A binder for this site on a YkgJ family cysteine cluster protein from Entomospira has to cover a chemically mixed surface: a helix carrying both acidic and nonpolar side chains, a strand offering backbone hydrogen bonds, and a largely nonpolar tail. All structures here are computed rather than measured, as is every verdict on whether binding rises, falls or holds.

Target sequence: MKKFYDQGLHFHCTQCSQCCRGDSGYVFLSKEDIDRITAHLQMSQEDFLTQHARTVAHGNALRISLLEVAESDGQMRCEFWKDGCSIYSARPSQCRTYPFWSSILASQANWNLEAEHCPGINLTDAKLYHKDEIENLLANHPEERLIQIKP

Starting 92-residue minibinder: LKYFKVKADNPDRPFLAIYNGRTYFGAIIYIDGDDDDDDDDEDGYIVLQADDDDDDDDDDDDDDEDLLDYIADKIEEMAAQGKYNSIKVTKQ

This is the structural model for those sequences.
């Protein structure tokens, strides 16, 4: 099947923090994400859940998301963003796989729209992600591994 | 699990419970239009999700009153730690 990314895509995170700020959003967590973050923060998972997480209804289940903070101009930011991501080396899988999400890779047009917001997309000297790498990142889609609390 | 009714001022707070070596993610849910229409009991229910993929064991865990007692104690402990400003747990 032909894909617009058959010849690969260039990307490098410039740590500009544009993805951590803006409209209200969610950063959904897997068990592995919590393990990684709590090891980095040197705190128990019990304390992490009660201090840095919230439940969010999604379909027939609840998901667990990081917290966000409202700024005075009406924008929202990730709680861990403080002039850069304070947990960058332990970022959740959702943040680590950006921009290689199914919604962004659905078409060349979607990819181009995302490039308007992320300076690391199509950056001239950035790593070339080959088709097989891109499809590997898609196959490890975070939604399959996200914690769900089902009634 | 719908065995406990809860009334909490910050119901979107998840918690972790460990019982008999098994880890559970816990939450409060609200069910609109449910068969329980009592005003005192309308706020929510505690639900649990085991964090492993073990699907052959329901007879020992689902209706275990010791688990339910443990969860009730866990919620009271969290309230005492200031994790909730107010919470009321009603065992059914």
């Amino acid at each position: 099947m032909k894909k617009f990314y058959d010849q690969g895509l260039h990307f490098h995170c410039t740590q500009c923090s544009q993805c951590c700020r803006g409209d209200s959003g969610y950063v959904f967590l897997s068990k592995e994400d919590i393990d990684r973050i709590t090891a980095h923060l040197q705190m128990s998972q019990e304390d992490f859940l009660t201090q840095h997480a919230r439940t969010v209804a999604h379909g027939n289940a609840l998901r667990i998301s990081l917290l966000e903070v409202a700024e005075s101009d009406g924008q929202m930011r990730c709680e861990f963003w403080k002039d850069g991501c304070s947990i960058y080396s332990a970022r959740p899988s959702q943040c680590r796989t950006y921009p290689f999400w199914s919604s962004i890779l659905a078409s060349q047009a979607n990819w181009n729209l995302e490039a308007e917001h992320c300076p690391g997309i199509n950056l001239t000297d950035a790593k070339l992600y080959h088709k097989d790498e891109i499809e590997n990142l898609l196959a490890n889609h975070p939604e399959e591994r996200l914690i769900q609390i089902k009634p | 699990l719908k065995y406990f009714k809860v009334k909490a001022d910050n119901p979107d707070r998840p918690f972790l419970a460990i019982y008999n070596g098994r880890t559970y993610f816990g939450a409060i849910i609200y069910i609109d239009g449910d068969d329980d229409d009592d005003d005192d009991d309308e706020d929510g229910y505690i639900v649990l999700q085991a964090d492993d993929d073990d699907d052959d064991d329901d007879d020992d865990d689902d209706d275990d009153e010791d688990l339910l007692d443990y969860i009730a104690d866990k919620i009271e402990e969290m309230a005492a730690q200031g994790k909730y400003n107010s919470i009321k747990v009603t065992k059914q």

Each trial mutates the reference, the best binder so far, and a variant is carried forward only if it improves on it.

With the starting design as the baseline, Gly26Lys and Ala27Gln are predicted to lower affinity sharply. No reliable pose emerges. Binder Ala27 normally rests on target Ile149, which its neighbour Gly26 grazes, so long polar side chains may fit this nonpolar spot poorly.

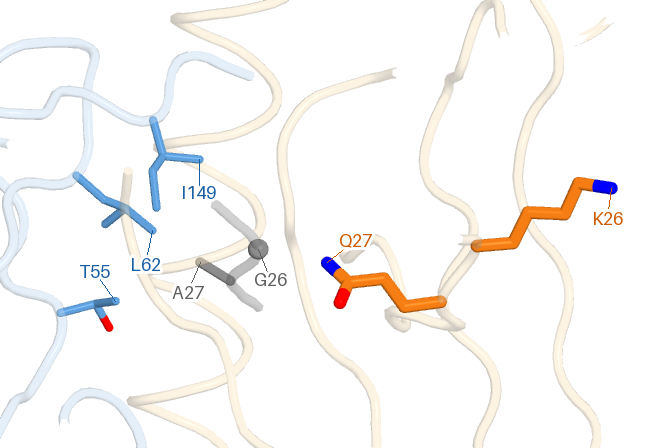
Ala27Gln and Gly26Lys laid onto the reference pose near target Thr55, Leu62 and Ile149, with old side chains gray, new ones orange and target residues blue. Only one of the repeated predictions is pictured each time, with dashes for its possible hydrogen bonds; the discussion ignores those that don't recur across predictions.

The Gly26Ala/Lys83Ser variant, modelled with the target, is seemingly a weaker binder. Alanine still only brushes target Ile149, but serine gives up the loop lysine's salt bridge to target Asp47 and its hydrogen bond and packing with Thr50, probably for lack of reach and charge. Binder Gln49 also loses its hydrogen bond to the backbone of target Lys150.

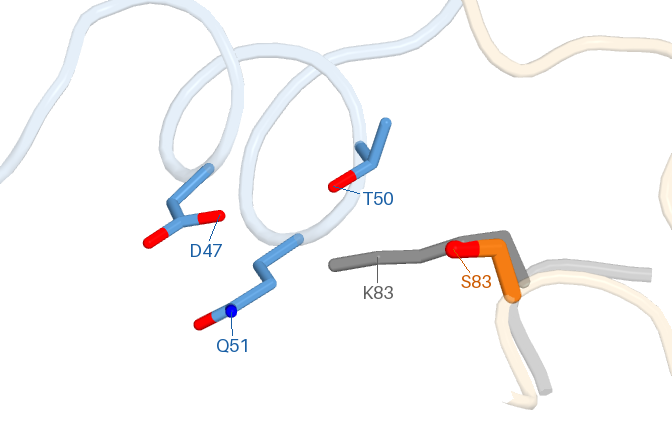
Lys83Ser near target Asp47, Thr50 and Gln51.

The binder bearing Asp12Leu, Pro14Gln and Phe25Met is expected to engage the target far less tightly. Its placement is uncertain. In the reference, Asp12 hydrogen-bonds to target Thr55, Pro14 nestles against target Leu49, Ala53, Arg54 and Thr55, and Phe25 covers target Leu49, Ile147 and Ile149. Removing both rings may cost shape complementarity, though no mutation is isolated.

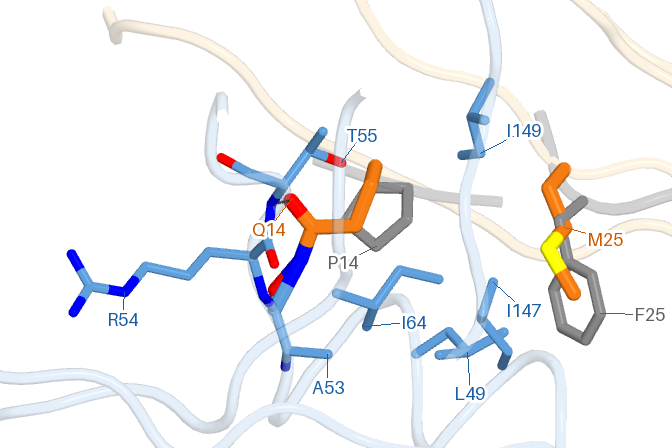
Pro14Gln and Phe25Met near target Leu49, Ala53, Arg54, Thr55, Ile147 and Ile149.

With Phe4Leu, Asp12Asn and Phe25Tyr, predicted affinity increases, and this variant becomes the reference. Asparagine keeps the backbone hydrogen bonding to target Thr55, tyrosine covers the same nonpolar patch as phenylalanine, and position 4 stays off the interface. These preserved contacts do not explain the gain.

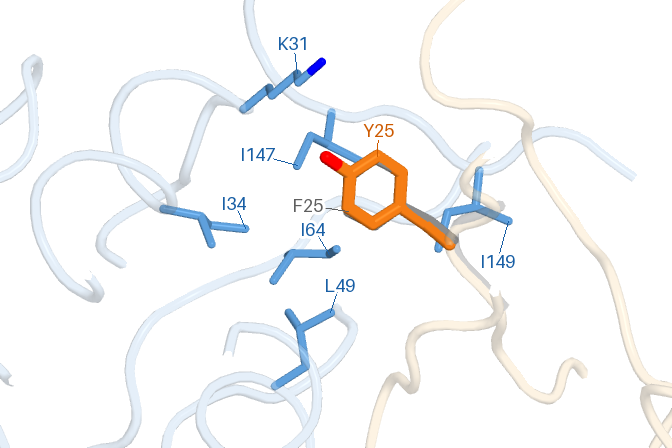
Phe25Tyr near target Leu49, Ile64, Ile147 and Ile149.

What Leu16Thr, Leu48Met and Lys83Gln do to predicted binding is weaken it greatly. Threonine retains leucine's contacts with target Gln45, Glu46 and Leu49, and position 48 remains marginal. Glutamine still hydrogen-bonds to target Thr50 but, being neutral, forfeits the Asp47 salt bridge. Binder Ala27 and Ile29 also slip off the target's tail.

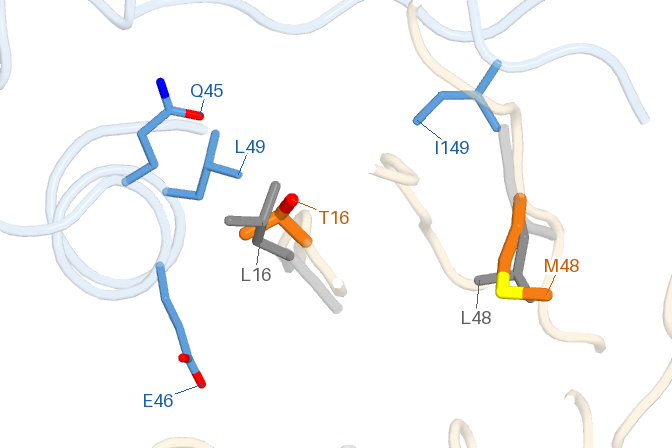
Leu16Thr and Leu48Met near target Gln45, Glu46, Leu49 and Ile149.

Judged against the reference, Asn12Leu, Arg13Pro and Leu16Thr confer essentially no change in predicted binding. Position 12 loses its hydrogen bonds to target Thr55, and proline touches target Thr50 without arginine's hydrogen bond. Binder Tyr25 leaves target Leu49, but binder Met78 and Lys83 gain contacts with target Glu46, perhaps compensating. Thr16 again keeps leucine's partners and is tolerable in this company.

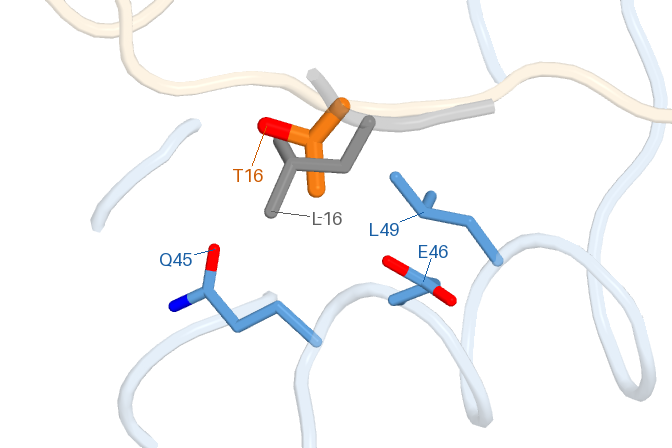
Leu16Thr near target Gln45, Glu46 and Leu49.

Relative to the reference, Phe15Met and Lys83Glu lower the computed affinity. Strand position 15 hardly meets the target either way. Glutamate at 83 loses the lysine's hold on target Asp47 and Thr50, as might be expected of a negative charge facing an acidic helix.

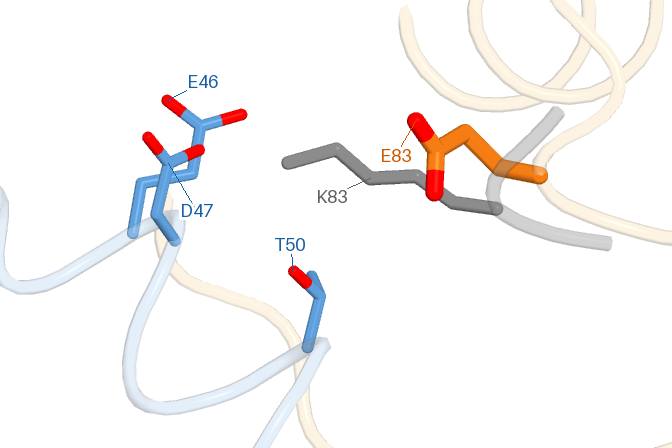
Lys83Glu near target Glu46, Asp47 and Thr50.

The Pro11Met/Arg13Gln variant appears in the model to be a stronger binder, and becomes the reference. Methionine, like proline, just skims target Thr55. Glutamine lies against target Thr50 without arginine's hydrogen bond to its backbone. Binder Lys83 also loses its hydrogen bond to Thr50, and binder Ile29 leaves target Leu62, so the contacts leave the improvement unexplained.

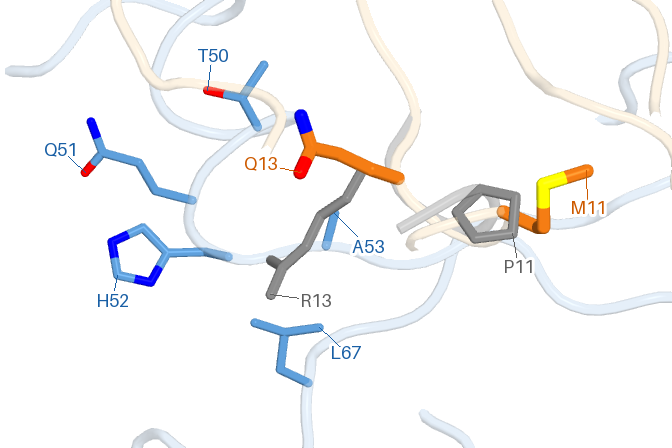
Arg13Gln and Pro11Met near target Thr50, Gln51, His52 and Ala53.

A binder carrying Lys74Tyr and Met78Leu, both in its helix, is predicted to hold the target less tightly. Tyrosine only grazes target Glu46, where lysine forms a salt bridge, while position 78 stays at the fringe of target Thr50. The missing charge is a plausible cause, although binder Ala27 and Ile29 also lose their packing on the tail.

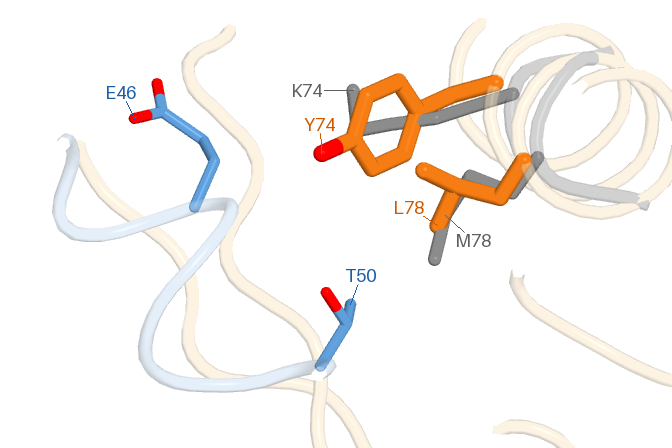
Lys74Tyr and Met78Leu near target Glu46 and Thr50.

The Pro14Val/Tyr19Phe variant's computed affinity drops steeply. Position 19 has no lasting target contact. Valine keeps target Leu49, Ala53 and Arg54 but trades Thr55 for Ile64, while binder Gln13 leaves target Thr50 and binder Ala27 leaves target Ile149. Proline's ring may set the loop's shape in a way valine cannot.

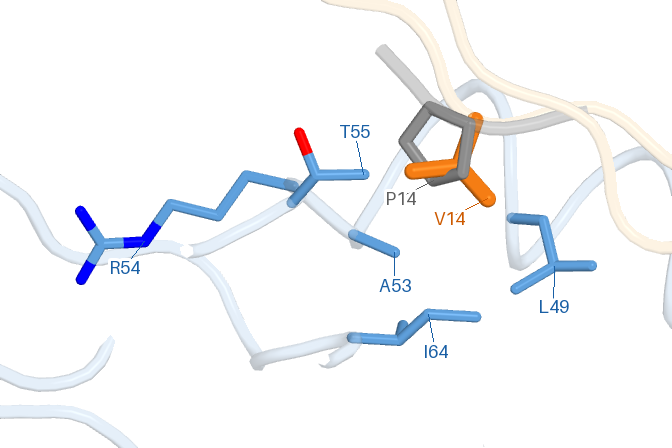
Pro14Val near target Leu49, Ala53, Arg54, Thr55 and Ile64.

The modelled effect of Val47Arg and Ser86Asn is to weaken binding severely. Position 86 is off the interface. The binder's strand valine spans target Ile149 and Pro151, whereas arginine keeps only Pro151, and binder Gln49 loses its hydrogen bond to target Lys150. A long, charged side chain probably suits this nonpolar stretch poorly.

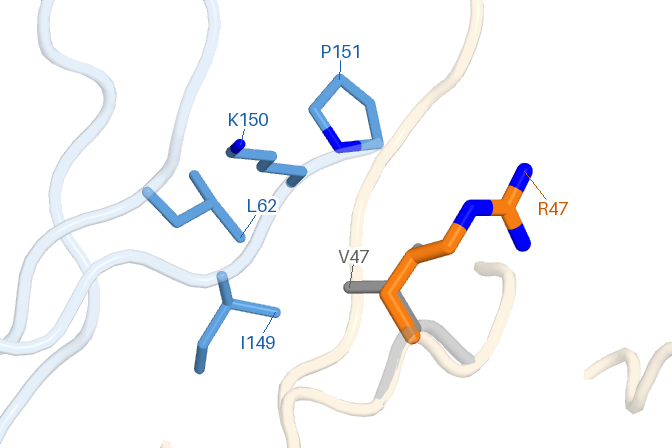
Val47Arg near target Leu62, Ile149, Lys150 and Pro151.

Compared with the reference, Ile28Leu, Ala50Pro and Lys88Thr confer greatly diminished predicted binding. Position 28 only skims target Leu62 and the others make no lasting contact, so the interface offers no explanation. All lie in binder strands, and proline, lacking an amide hydrogen, may disturb the sheet.

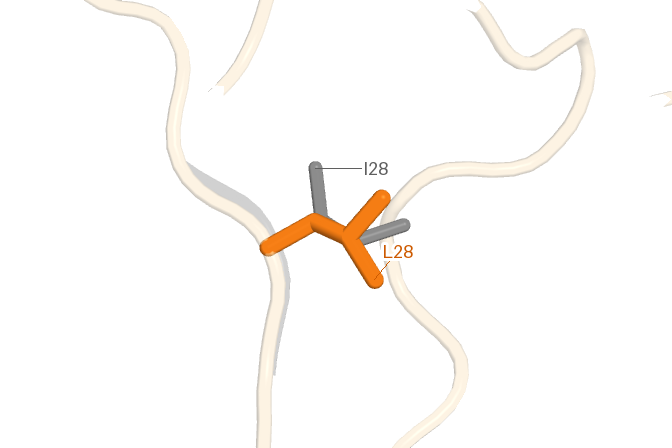
Ile28Leu, with no target residue close enough to draw.

With the reference as the baseline, Ile31Asp and Asp64Leu keep predicted affinity about level. Neither the loop position nor the helix position engages the target, which may be why such drastic changes in polarity are tolerated.

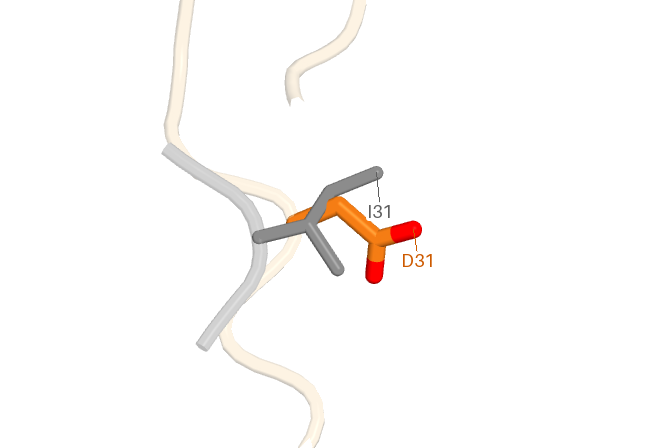
Ile31Asp, with no target residue close enough to draw.

Modelled in the complex, the Pro14Val/Asp63Glu variant seems a weaker binder. Position 63 makes no lasting target contact. Valine again exchanges target Thr55 for Ile64, and binder Gln13 again leaves target Thr50. The same shift alongside a different mutation strengthens the inference that proline matters.

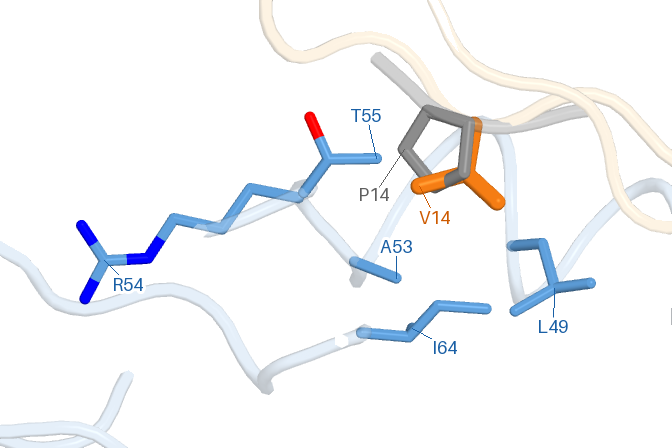
Pro14Val near target Leu49, Ala53, Arg54, Thr55 and Ile64.

The binder bearing Ala27Val and Lys74Gln is predicted to engage the target much less tightly. Valine keeps target Ile149 and also reaches Thr55, but binder Ile29 leaves target Pro151, and glutamine loses the salt bridge to target Glu46. Added bulk, lost charge or both could be responsible.

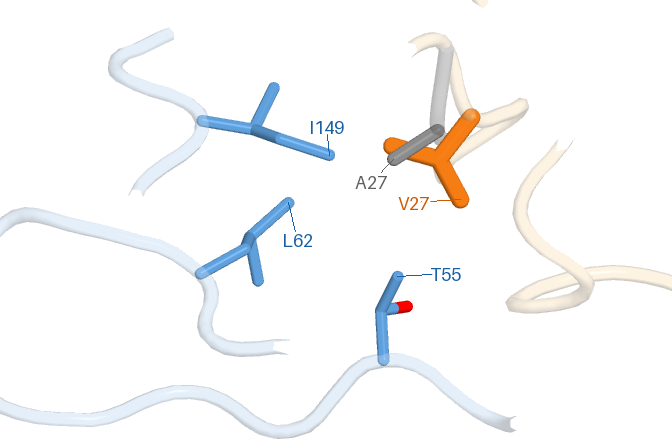
Ala27Val near target Thr55, Leu62 and Ile149.

With Phe15Trp and Leu16Glu, computed affinity decreases markedly. No dependable pose is found. Tryptophan enlarges a residue that only brushes target Leu49, while glutamate replaces a leucine lying against target Gln45, Glu46 and Leu49, and could plausibly be repelled by Glu46.

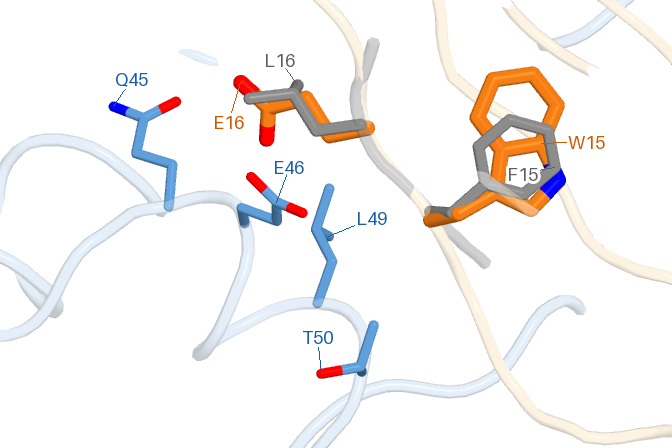
Leu16Glu and Phe15Trp near target Gln45, Glu46, Leu49 and Thr50.

The best design overall carries Phe4Leu, Pro11Met, Asp12Asn, Arg13Gln and Phe25Tyr. It is predicted to bind far better than the start, with a confidently modelled interface.

Final sequence: LKYLKVKADNMNQPFLAIYNGRTYYGAIIYIDGDDDDDDDDEDGYIVLQADDDDDDDDDDDDDDEDLLDYIADKIEEMAAQGKYNSIKVTKQ

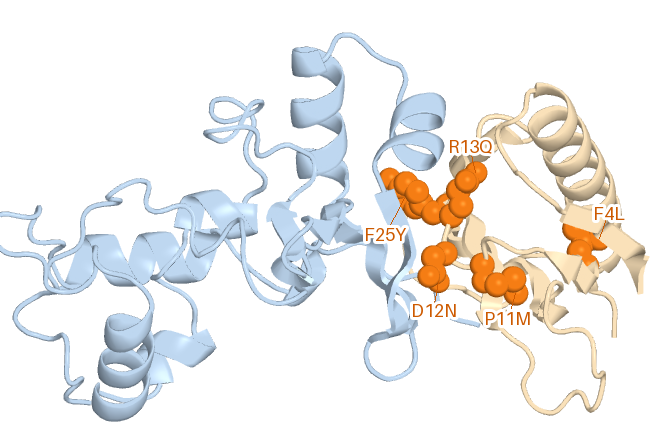
The final complex, with the target pale blue, the binder pale orange and side chains that differ from the start as orange spheres.

The predictions favor a nonpolar centre bordered by complementary charges, though the mutations come in groups and individual roles are inferred. On the binder, the centre calls for proline at 14 against the target's helix and strand, leucine at 16 against the helix, and an aromatic ring at 25 across target Leu49, Ile147 and Ile149. Small Ala27 and aliphatic Ile29 and Val47 cover the tail at target Ile149 and Pro151. At the border, lysines at binder positions 74 and 83 pair with target Glu46 and Asp47, and every variant replacing either fares worse. Binder Asp51 pairs with target Lys31, and binder Asn12 and Gln49 hydrogen-bond to target Thr55 and Lys150, although the bonding at 12 appears replaceable. The predictions argue against removing those lysines or Pro14, enlarging position 27, placing charge at 16 or 47, and possibly putting proline into the binder's strands.